Designing a minibinder against the phosphatase KdsC

The target is the 3-deoxy-D-manno-octulosonate 8-phosphate phosphatase KdsC from unclassified Elusimicrobiota.

Target sequence: MKKTIISKAKKVRLIATDVDGVLTDGSIIIRESGEEVKTWNVKDGLGLYLAKRSGDGIKFAWITGRKSRQVKERAKDMGIDILVQDCMKKRDAMETIIKKLKITPEEVIYIGDDLVDIPVFRYVGLSACPKDAPMEVKREATFIASCEGGKGILREVVELVLKSRGLWEKATRGYI

Starting binder sequence: DDDDALDLAILLALIISSNDGDDGDNGSHATLYGDNEVEVTLSDGSEETYDLDDPEDRRRFRALRRRIARQ

The predicted pose of the binder on its target:
Amino acid sequence: MKKTIISKAKKVRLIATDVDGVLTDGSIIIRESGEEVKTWNVKDGLGLYLAKRSGDGIKFAWITGRKSRQVKERAKDMGIDILVQDCMKKRDAMETIIKKLKITPEEVIYIGDDLVDIPVFRYVGLSACPKDAPMEVKREATFIASCEGGKGILREVVELVLKSRGLWEKATRGYI
Amino acid sequence: DDDDALDLAILLALIISSNDGDDGDNGSHATLYGDNEVEVTLSDGSEETYDLDDPEDRRRFRALRRRIARQ
């Protein structure tokens, strides 16, 4: 991991992410009834728990262009601070979130997987994409995560931030 | 206007998240839809929806926000 990425990760106060193709593998199962189903990775759940346990006060936001009850229920289950759905202007939402948190773009890492995320990448101080993201997205992200979409990327980013700030041992005390 | 509505919705989400500790108040959440609609799930499981382009809903939302901010 490059020293510049670690240096930027130390500043992070907000971890923000798209949902589909990042927290999920981008698949949507459509049942015969028309119901859409998403699959989630449990590693991201423990990642959130460890971040809270660290006591660092890191906030979490999900920003998605879709509207889904499953996303609402998952965000509630994980204790996500800010959920924005049906959002076509992701950069505008990000600007508002940053203003309300009284932070700067340099204090944000954003995780996205597709072209609609690039305007946010260009706005925030640190960005990541999954390993299976399109090449156009990979060129714009600060770094490419080791995970594919839906395989624990949020957990990977939490680990980076906690380790960069010297909080990993506190967060994992009693486990390791 | 539209920026004001989004600002209010995001502020409420942050206030609810700040008050949702590990002490058993784990049912309170807010979700923003687009620029103007907020859905709040309260700790008792009830759900309230506010259209922040509607003046009456903006008044109700501000009253809820002030109540939650004092917790």
């Amino acid at each position: 991991m490059k020293k510049t990425i670690i240096s930027k990760a130390k500043k992070v106060r907000l971890i923000a992410t798209d949902v589909d193709g990042v927290l999920t593998d981008g698949s949507i199962i459509i049942r015969e009834s028309g119901e859409e189903v998403k699959t989630w990775n449990v590693k991201d759940g423990l990642g959130l728990y460890l971040a809270k346990r660290s006591g660092d006060g890191i906030k979490f936001a999900w920003i998605t262009g879709r509207k889904s009850r499953q996303v609402k229920e998952r965000a509630k289950d994980m204790g996500i601070d800010i959920l924005v759905q049906d959002c076509m202007k992701k950069r505008d939402a990000m600007e508002t979130i940053i203003k309300k948190l009284k932070i700067t773009p340099e204090e944000v890492i954003y995780i996205g997987d597709d072209l609609v995320d690039i305007p946010v990448f260009r706005y925030v101080g640190l960005s990541a994409c999954p390993k299976d993201a399109p090449m156009e997205v990979k060129r714009e992200a600060t770094f490419i995560a080791s995970c594919e979409g839906g395989k624990g990327i949020l957990r990977e980013v939490v680990e980076l931030v906690l380790k960069s700030r010297g909080l990993w041992e506190k967060a994992t005390r009693g486990y390791i | 206007d539209d920026d004001d509505a989004l600002d209010l919705a995001i502020l409420l989400a942050l206030i609810i998240s700040s008050n949702d500790g590990d002490d058993g108040d784990n049912g309170s959440h807010a979700t923003l839809y687009g620029d103007n609609e907020v859905e709040v799930t309260l700790s008792d499981g009830s759900e309230e929806t506010y259209d922040l382009d509607d003046p009456e809903d903006r008044r109700r939302f501000r009253a809820l926000r002030r109540r939650i901010a004092r917790q």

Every structure and outcome here is a computed prediction, and none has been tested experimentally.

The first candidate replaces D with E at position 7, in the binder's first helix, and L with F at position 32, in its first strand. It comes out far behind in the prediction. In the starting design, D7 forms salt bridges with the target's K99 and K100, while L32 lies against target V84 and pairs its backbone with L83 and Q85. The candidate cannot be placed reliably, so contacts offer no explanation. The starting design remains the parent.

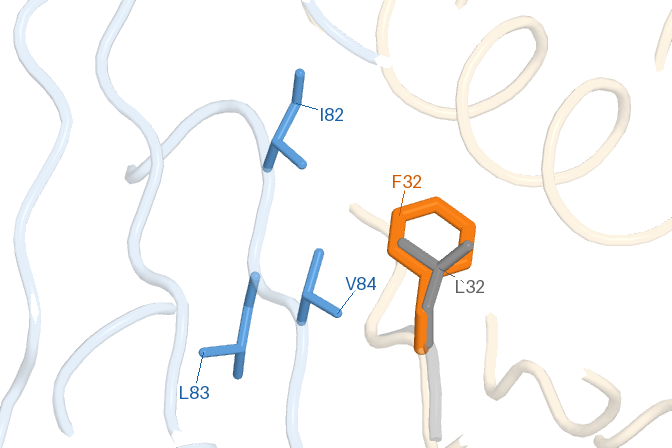
L to F at position 32 near target I82, L83 and V84, with the old side chain gray, the new one orange and the target's residues blue. Dashes in these pictures mark polar contacts in a single prediction; the text goes by what most predictions agree on, which may be fewer bonds.

Next comes A to M at position 13, in the first helix. Predicted affinity is higher. Alanine only grazes target D81, whereas methionine reaches target I82, which binder I10 now touches too. Some contacts with target T96 and K100 lapse, but better cover of the hydrophobic I82 plausibly outweighs them. This becomes the parent.

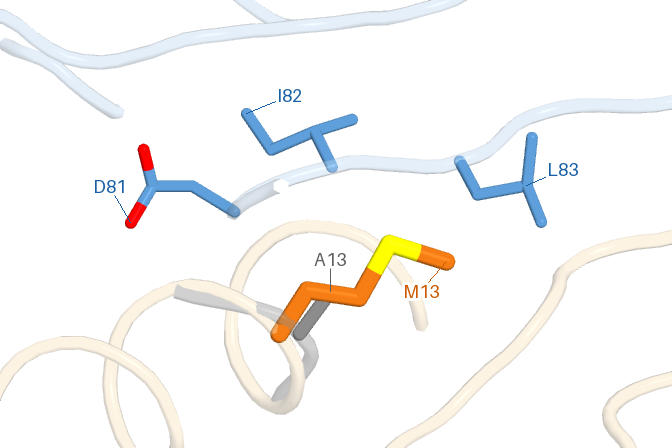
A to M at position 13, with target D81, I82 and L83.

H to F at position 29, in the first strand, is predicted to improve binding. Histidine rests on target K76 alone, while phenylalanine spreads across K72, A75, K76 and L83. Lysine stems are largely hydrocarbon, so this patch probably suits a nonpolar ring better than its charges suggest. F29 is kept.

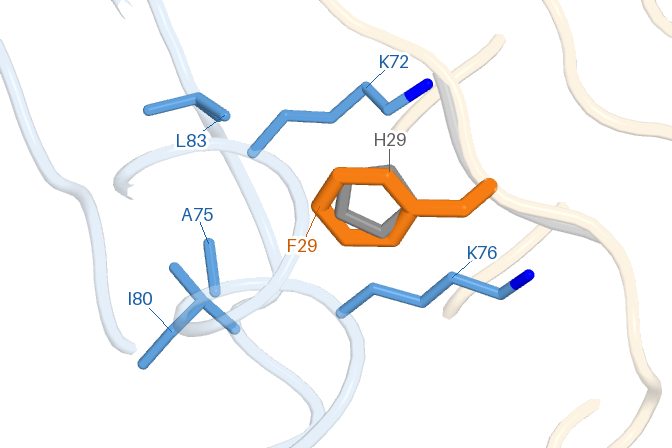
H to F at position 29, with target K72, A75, K76 and L83.

G to A at position 24, in a binder loop, leaves the prediction essentially unchanged. Neither residue makes lasting contact with the target, and the parent stays.

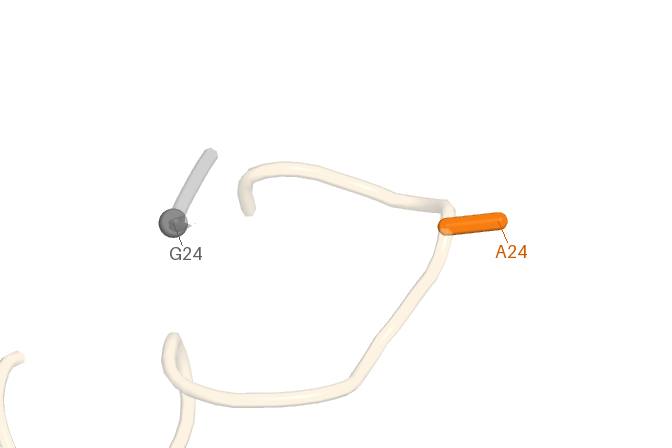
G to A at position 24, with the old binder laid onto the new pose and no target residue close enough to draw.

With G to S at position 24, predicted affinity is again level. The hydroxyl finds no steady partner on the target, so glycine remains.

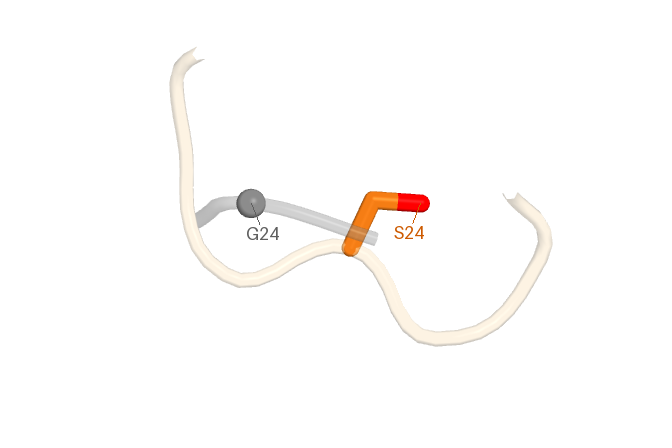
G to S at position 24, with the old binder laid onto the new pose and no target residue close enough to draw.

The next candidate combines I to P at position 10, D to N at position 20, L to A at position 32 and G to A at position 34. The predicted effect is strongly negative, and no dependable complex emerges. In the parent's first helix, I10 sits against target I82, I97 and K100, and D20 forms a salt bridge with target K52. Binder L32 and the loop residue G34 hydrogen bond to the target backbone. Proline could break the helix, asparagine removes a charge, A32 offers less surface and A34 restricts the loop. Any of these could be responsible, and none is kept.

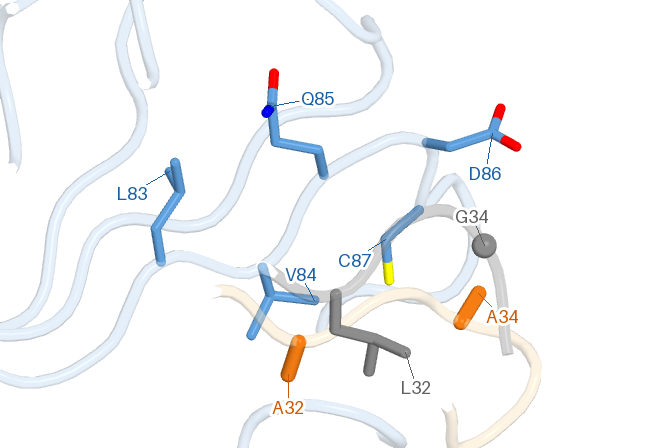
L to A at position 32 and G to A at position 34, with target L83, V84, Q85 and D86.

D to E at position 7 and L to F at position 32 now return, on a parent carrying M13 and F29. This time the pair comes out ahead in the prediction. E7 keeps the salt bridge to target K99, gives up the one to K100, and lays its longer stem along T96 and both lysines. F32 preserves leucine's contacts, and binder L6 gains target A93. Both replacements are adopted. Their effect evidently depends on the surrounding sequence, perhaps because M13 and F29 help settle the pose.

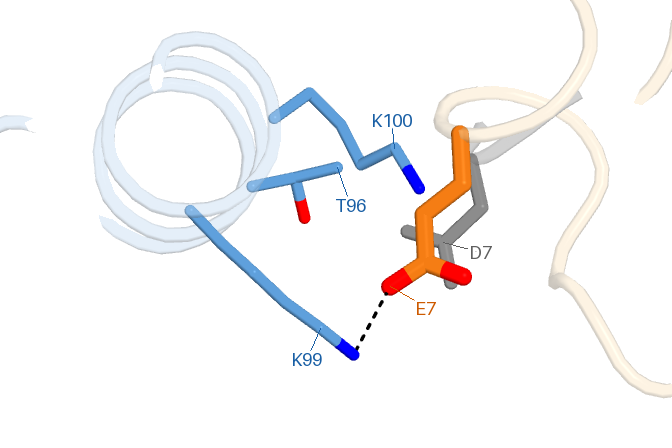
D to E at position 7, with target T96, K99 and K100.

F to I at position 32 makes no appreciable difference to predicted binding. Isoleucine maintains the backbone bonds to target L83 and Q85 and the contact with V84, suggesting that the ring itself is dispensable. The parent retains F32.

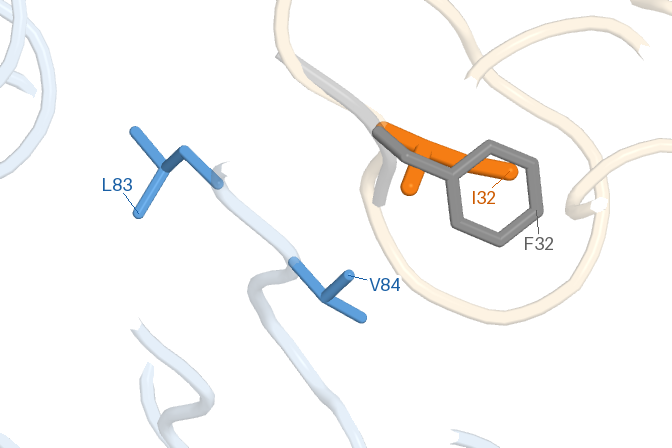
F to I at position 32, with target L83 and V84.

Another candidate carries E to D at position 7, I to V at position 10, F to L at position 32 and D to S at position 35. It is expected to be a weaker binder. D7 loses the bridge to target K99, and V10 no longer reaches target I82 or T96. L32 keeps the same contacts, and loop position 35 stays clear of the target. The shortened helix side chains are the likeliest cause, though neither is tested alone. The parent stands.

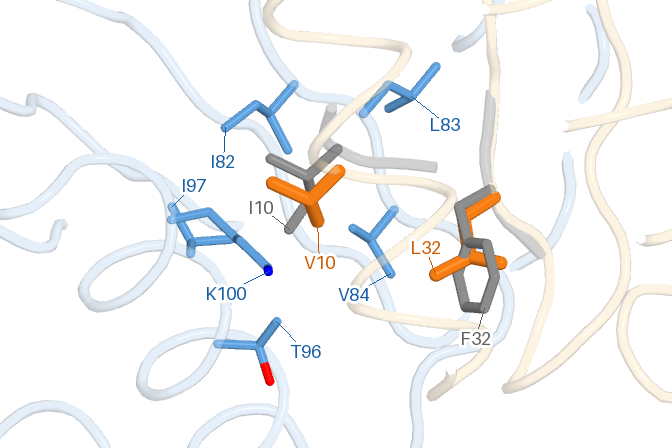
I to V at position 10 and F to L at position 32, with target I82, L83, V84, T96, I97 and K100.

L to A at position 14, in the first helix, is predicted to impair binding severely. Leucine nestles against target I82 and L101, and with alanine there is no trustworthy binding pose. This lone replacement suggests that L14 is a hydrophobic anchor, and leucine stays.

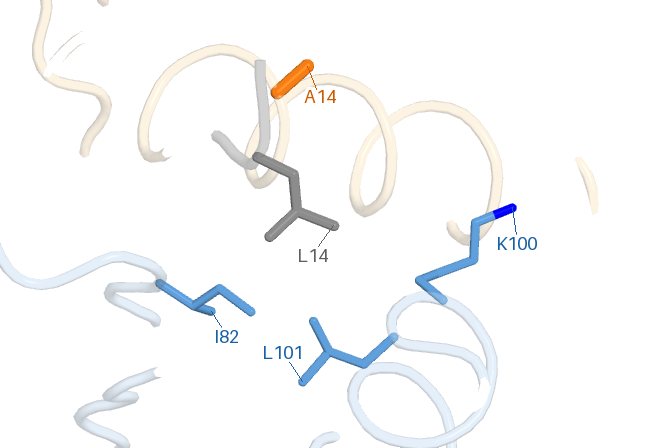
L to A at position 14, with the variant laid onto the parent's pose beside target I82, K100 and L101.

With F to L at position 29 and E to G at position 47, predicted affinity is much lower. Leucine still meets target K72 and K76 but misses A75 and L83. Glycine removes the salt bridges from the binder's third strand to target R69 and K72, along with a possible repulsion from E73, and may loosen that strand. Either loss could dominate, and the candidate is dropped.

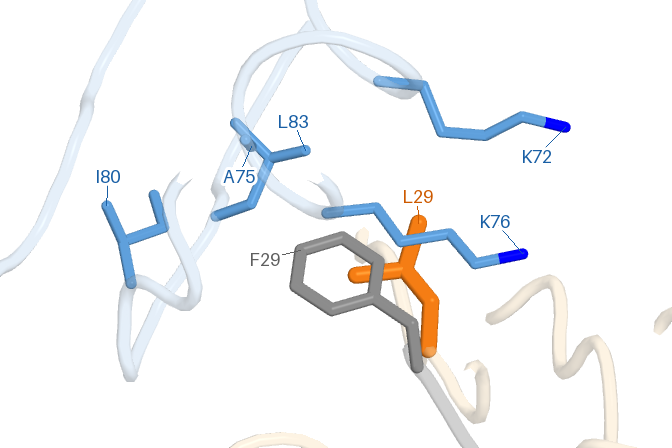
F to L at position 29, with target K72, A75, K76 and L83.

For L to D at position 11 together with T to Q at position 31, the predicted effect is positive. In the helix, L11 merely leans on target K100, while aspartate forms a salt bridge with it. In the strand, threonine touches target L83 and Q85, whereas glutamine keeps L83, reaches K72 and hydrogen bonds to Q85. Both look like better polar matches, though their shares are unknown, and both enter the parent.

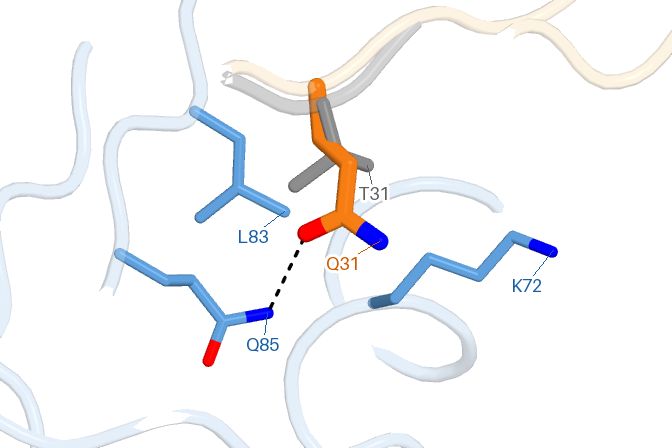
T to Q at position 31, with target K72, L83 and Q85.

S to A at position 17 and G to E at position 21, both in the first helix, come out about even in the prediction. Alanine loses serine's hydrogen bond to target D81, and position 21 makes no lasting contact with either residue. That bond seems to contribute little, unless E21 somehow compensates. The parent is unchanged.

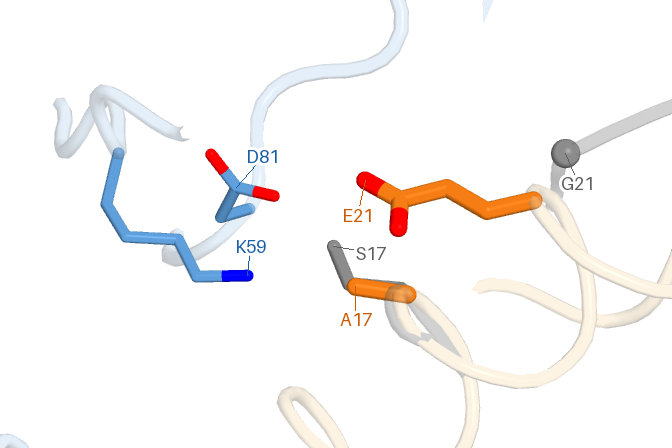
S to A at position 17 and G to E at position 21, with target K59 and D81.

The following candidate has L to M at position 6, S to E at position 18, N to T at position 26 and S to Y at position 28. It is expected to be a stronger binder. Early in the helix, L6 touches target A93 and T96, and the flexible methionine extends this to V84 and I97. Helix position 18 and loop positions 26 and 28 have no steady target contact before or after. M6 is thus the natural explanation, although indirect effects of the others cannot be excluded. All four carry forward.

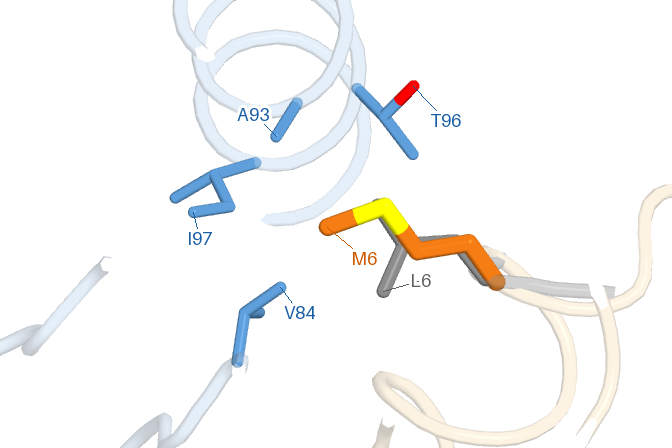
L to M at position 6, with target V84, A93, T96 and I97.

A to P at position 5, in the first helix, with E to I at position 37, in the second strand, has a neutral predicted effect. Neither position engages the target. Binder G34 loses its backbone bonds to target Q85 and D86, at no evident net cost. The parent is retained.

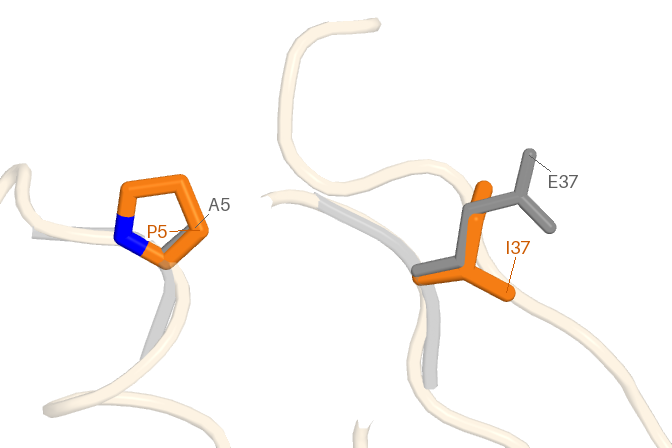
A to P at position 5 and E to I at position 37, with no target residue close enough to draw.

I to F at position 10 with S to V at position 17 comes out behind in the prediction. F10 adds target V84 to isoleucine's contacts, but binder M6 loses V84 and I97, as though the ring crowds it out. V17 touches target D81 but gives up serine's hydrogen bonds to K59 and D81. Since alanine at 17 appears tolerated, crowding is the more attractive explanation, though unproven. Neither replacement is kept.

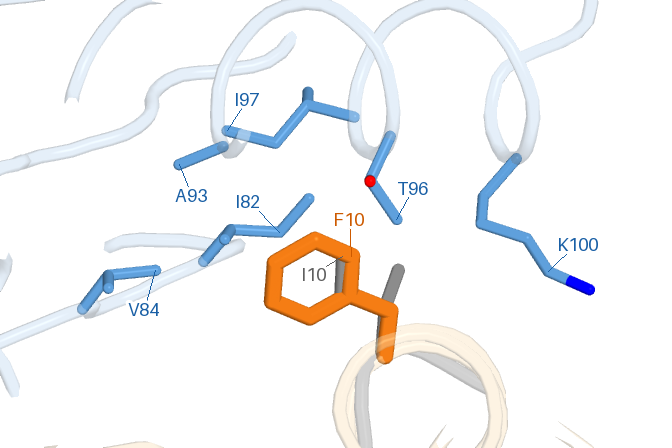
I to F at position 10, with target I82, V84, T96, I97 and K100.

E to K at position 7, with G to A at loop position 27, lowers predicted affinity. K7 lies along target T96 and K100 but loses the salt bridge to K99 and brings a positive charge beside both lysines. A27 gives up only a glancing contact with target K76. The charge reversal is probably the main cost, and the parent stays.

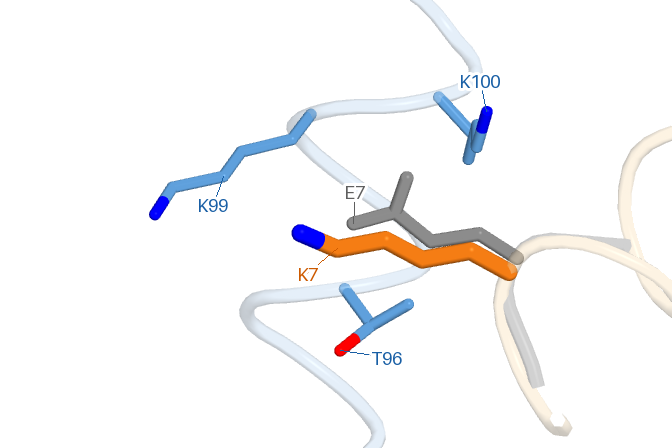
E to K at position 7, with target T96, K99 and K100.

The best design overall is the candidate that introduces M6, E18, T26 and Y28, and it comes out far ahead of the start in the prediction. It also inherits E7, D11, M13, F29, Q31 and F32.

Final binder sequence: DDDDAMELAIDLMLIISENDGDDGDTGYFAQFYGDNEVEVTLSDGSEETYDLDDPEDRRRFRALRRRIARQ

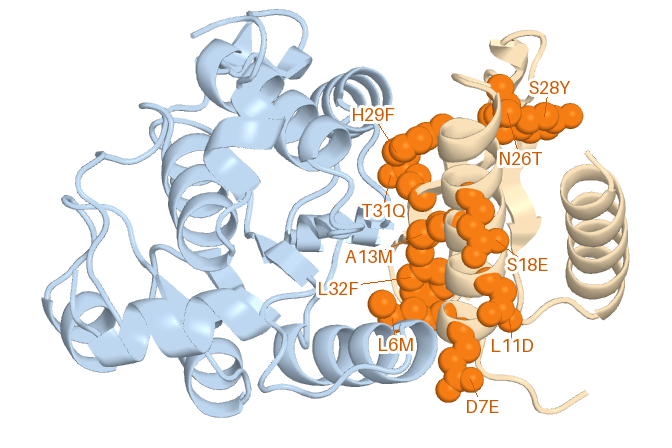
The whole final complex, with the target pale blue, the binder pale orange and the side chains that differ from the start as orange spheres.

The predictions favor a binder that presents a helix and a strand edge to this target. On the helix, M6, I10, M13 and L14 supply long or branched nonpolar side chains to the surface formed by target I82, V84, A93, T96, I97 and L101. Acidic residues at binder positions 7 and 11 complement target K99 and K100 at its rim.

On the strand, binder position 32 pairs with the backbone of target L83 and Q85, and accepts phenylalanine or isoleucine. Position 29 favors a nonpolar ring across target K72, A75, K76 and L83, and glutamine at 31 offers a hydrogen bond to Q85. Binder E39 and E47 supply negative charge opposite target K72, with E47 also reaching R69.

The clearest thing to avoid is trimming binder L14 to alanine. With less certainty, because these replacements come in groups, the predictions also disfavor valine, phenylalanine or proline at position 10, lysine at 7, and losing the ring at 29 together with the acid at 47. Small replacements at loop position 24, away from the target, bring no predicted gain.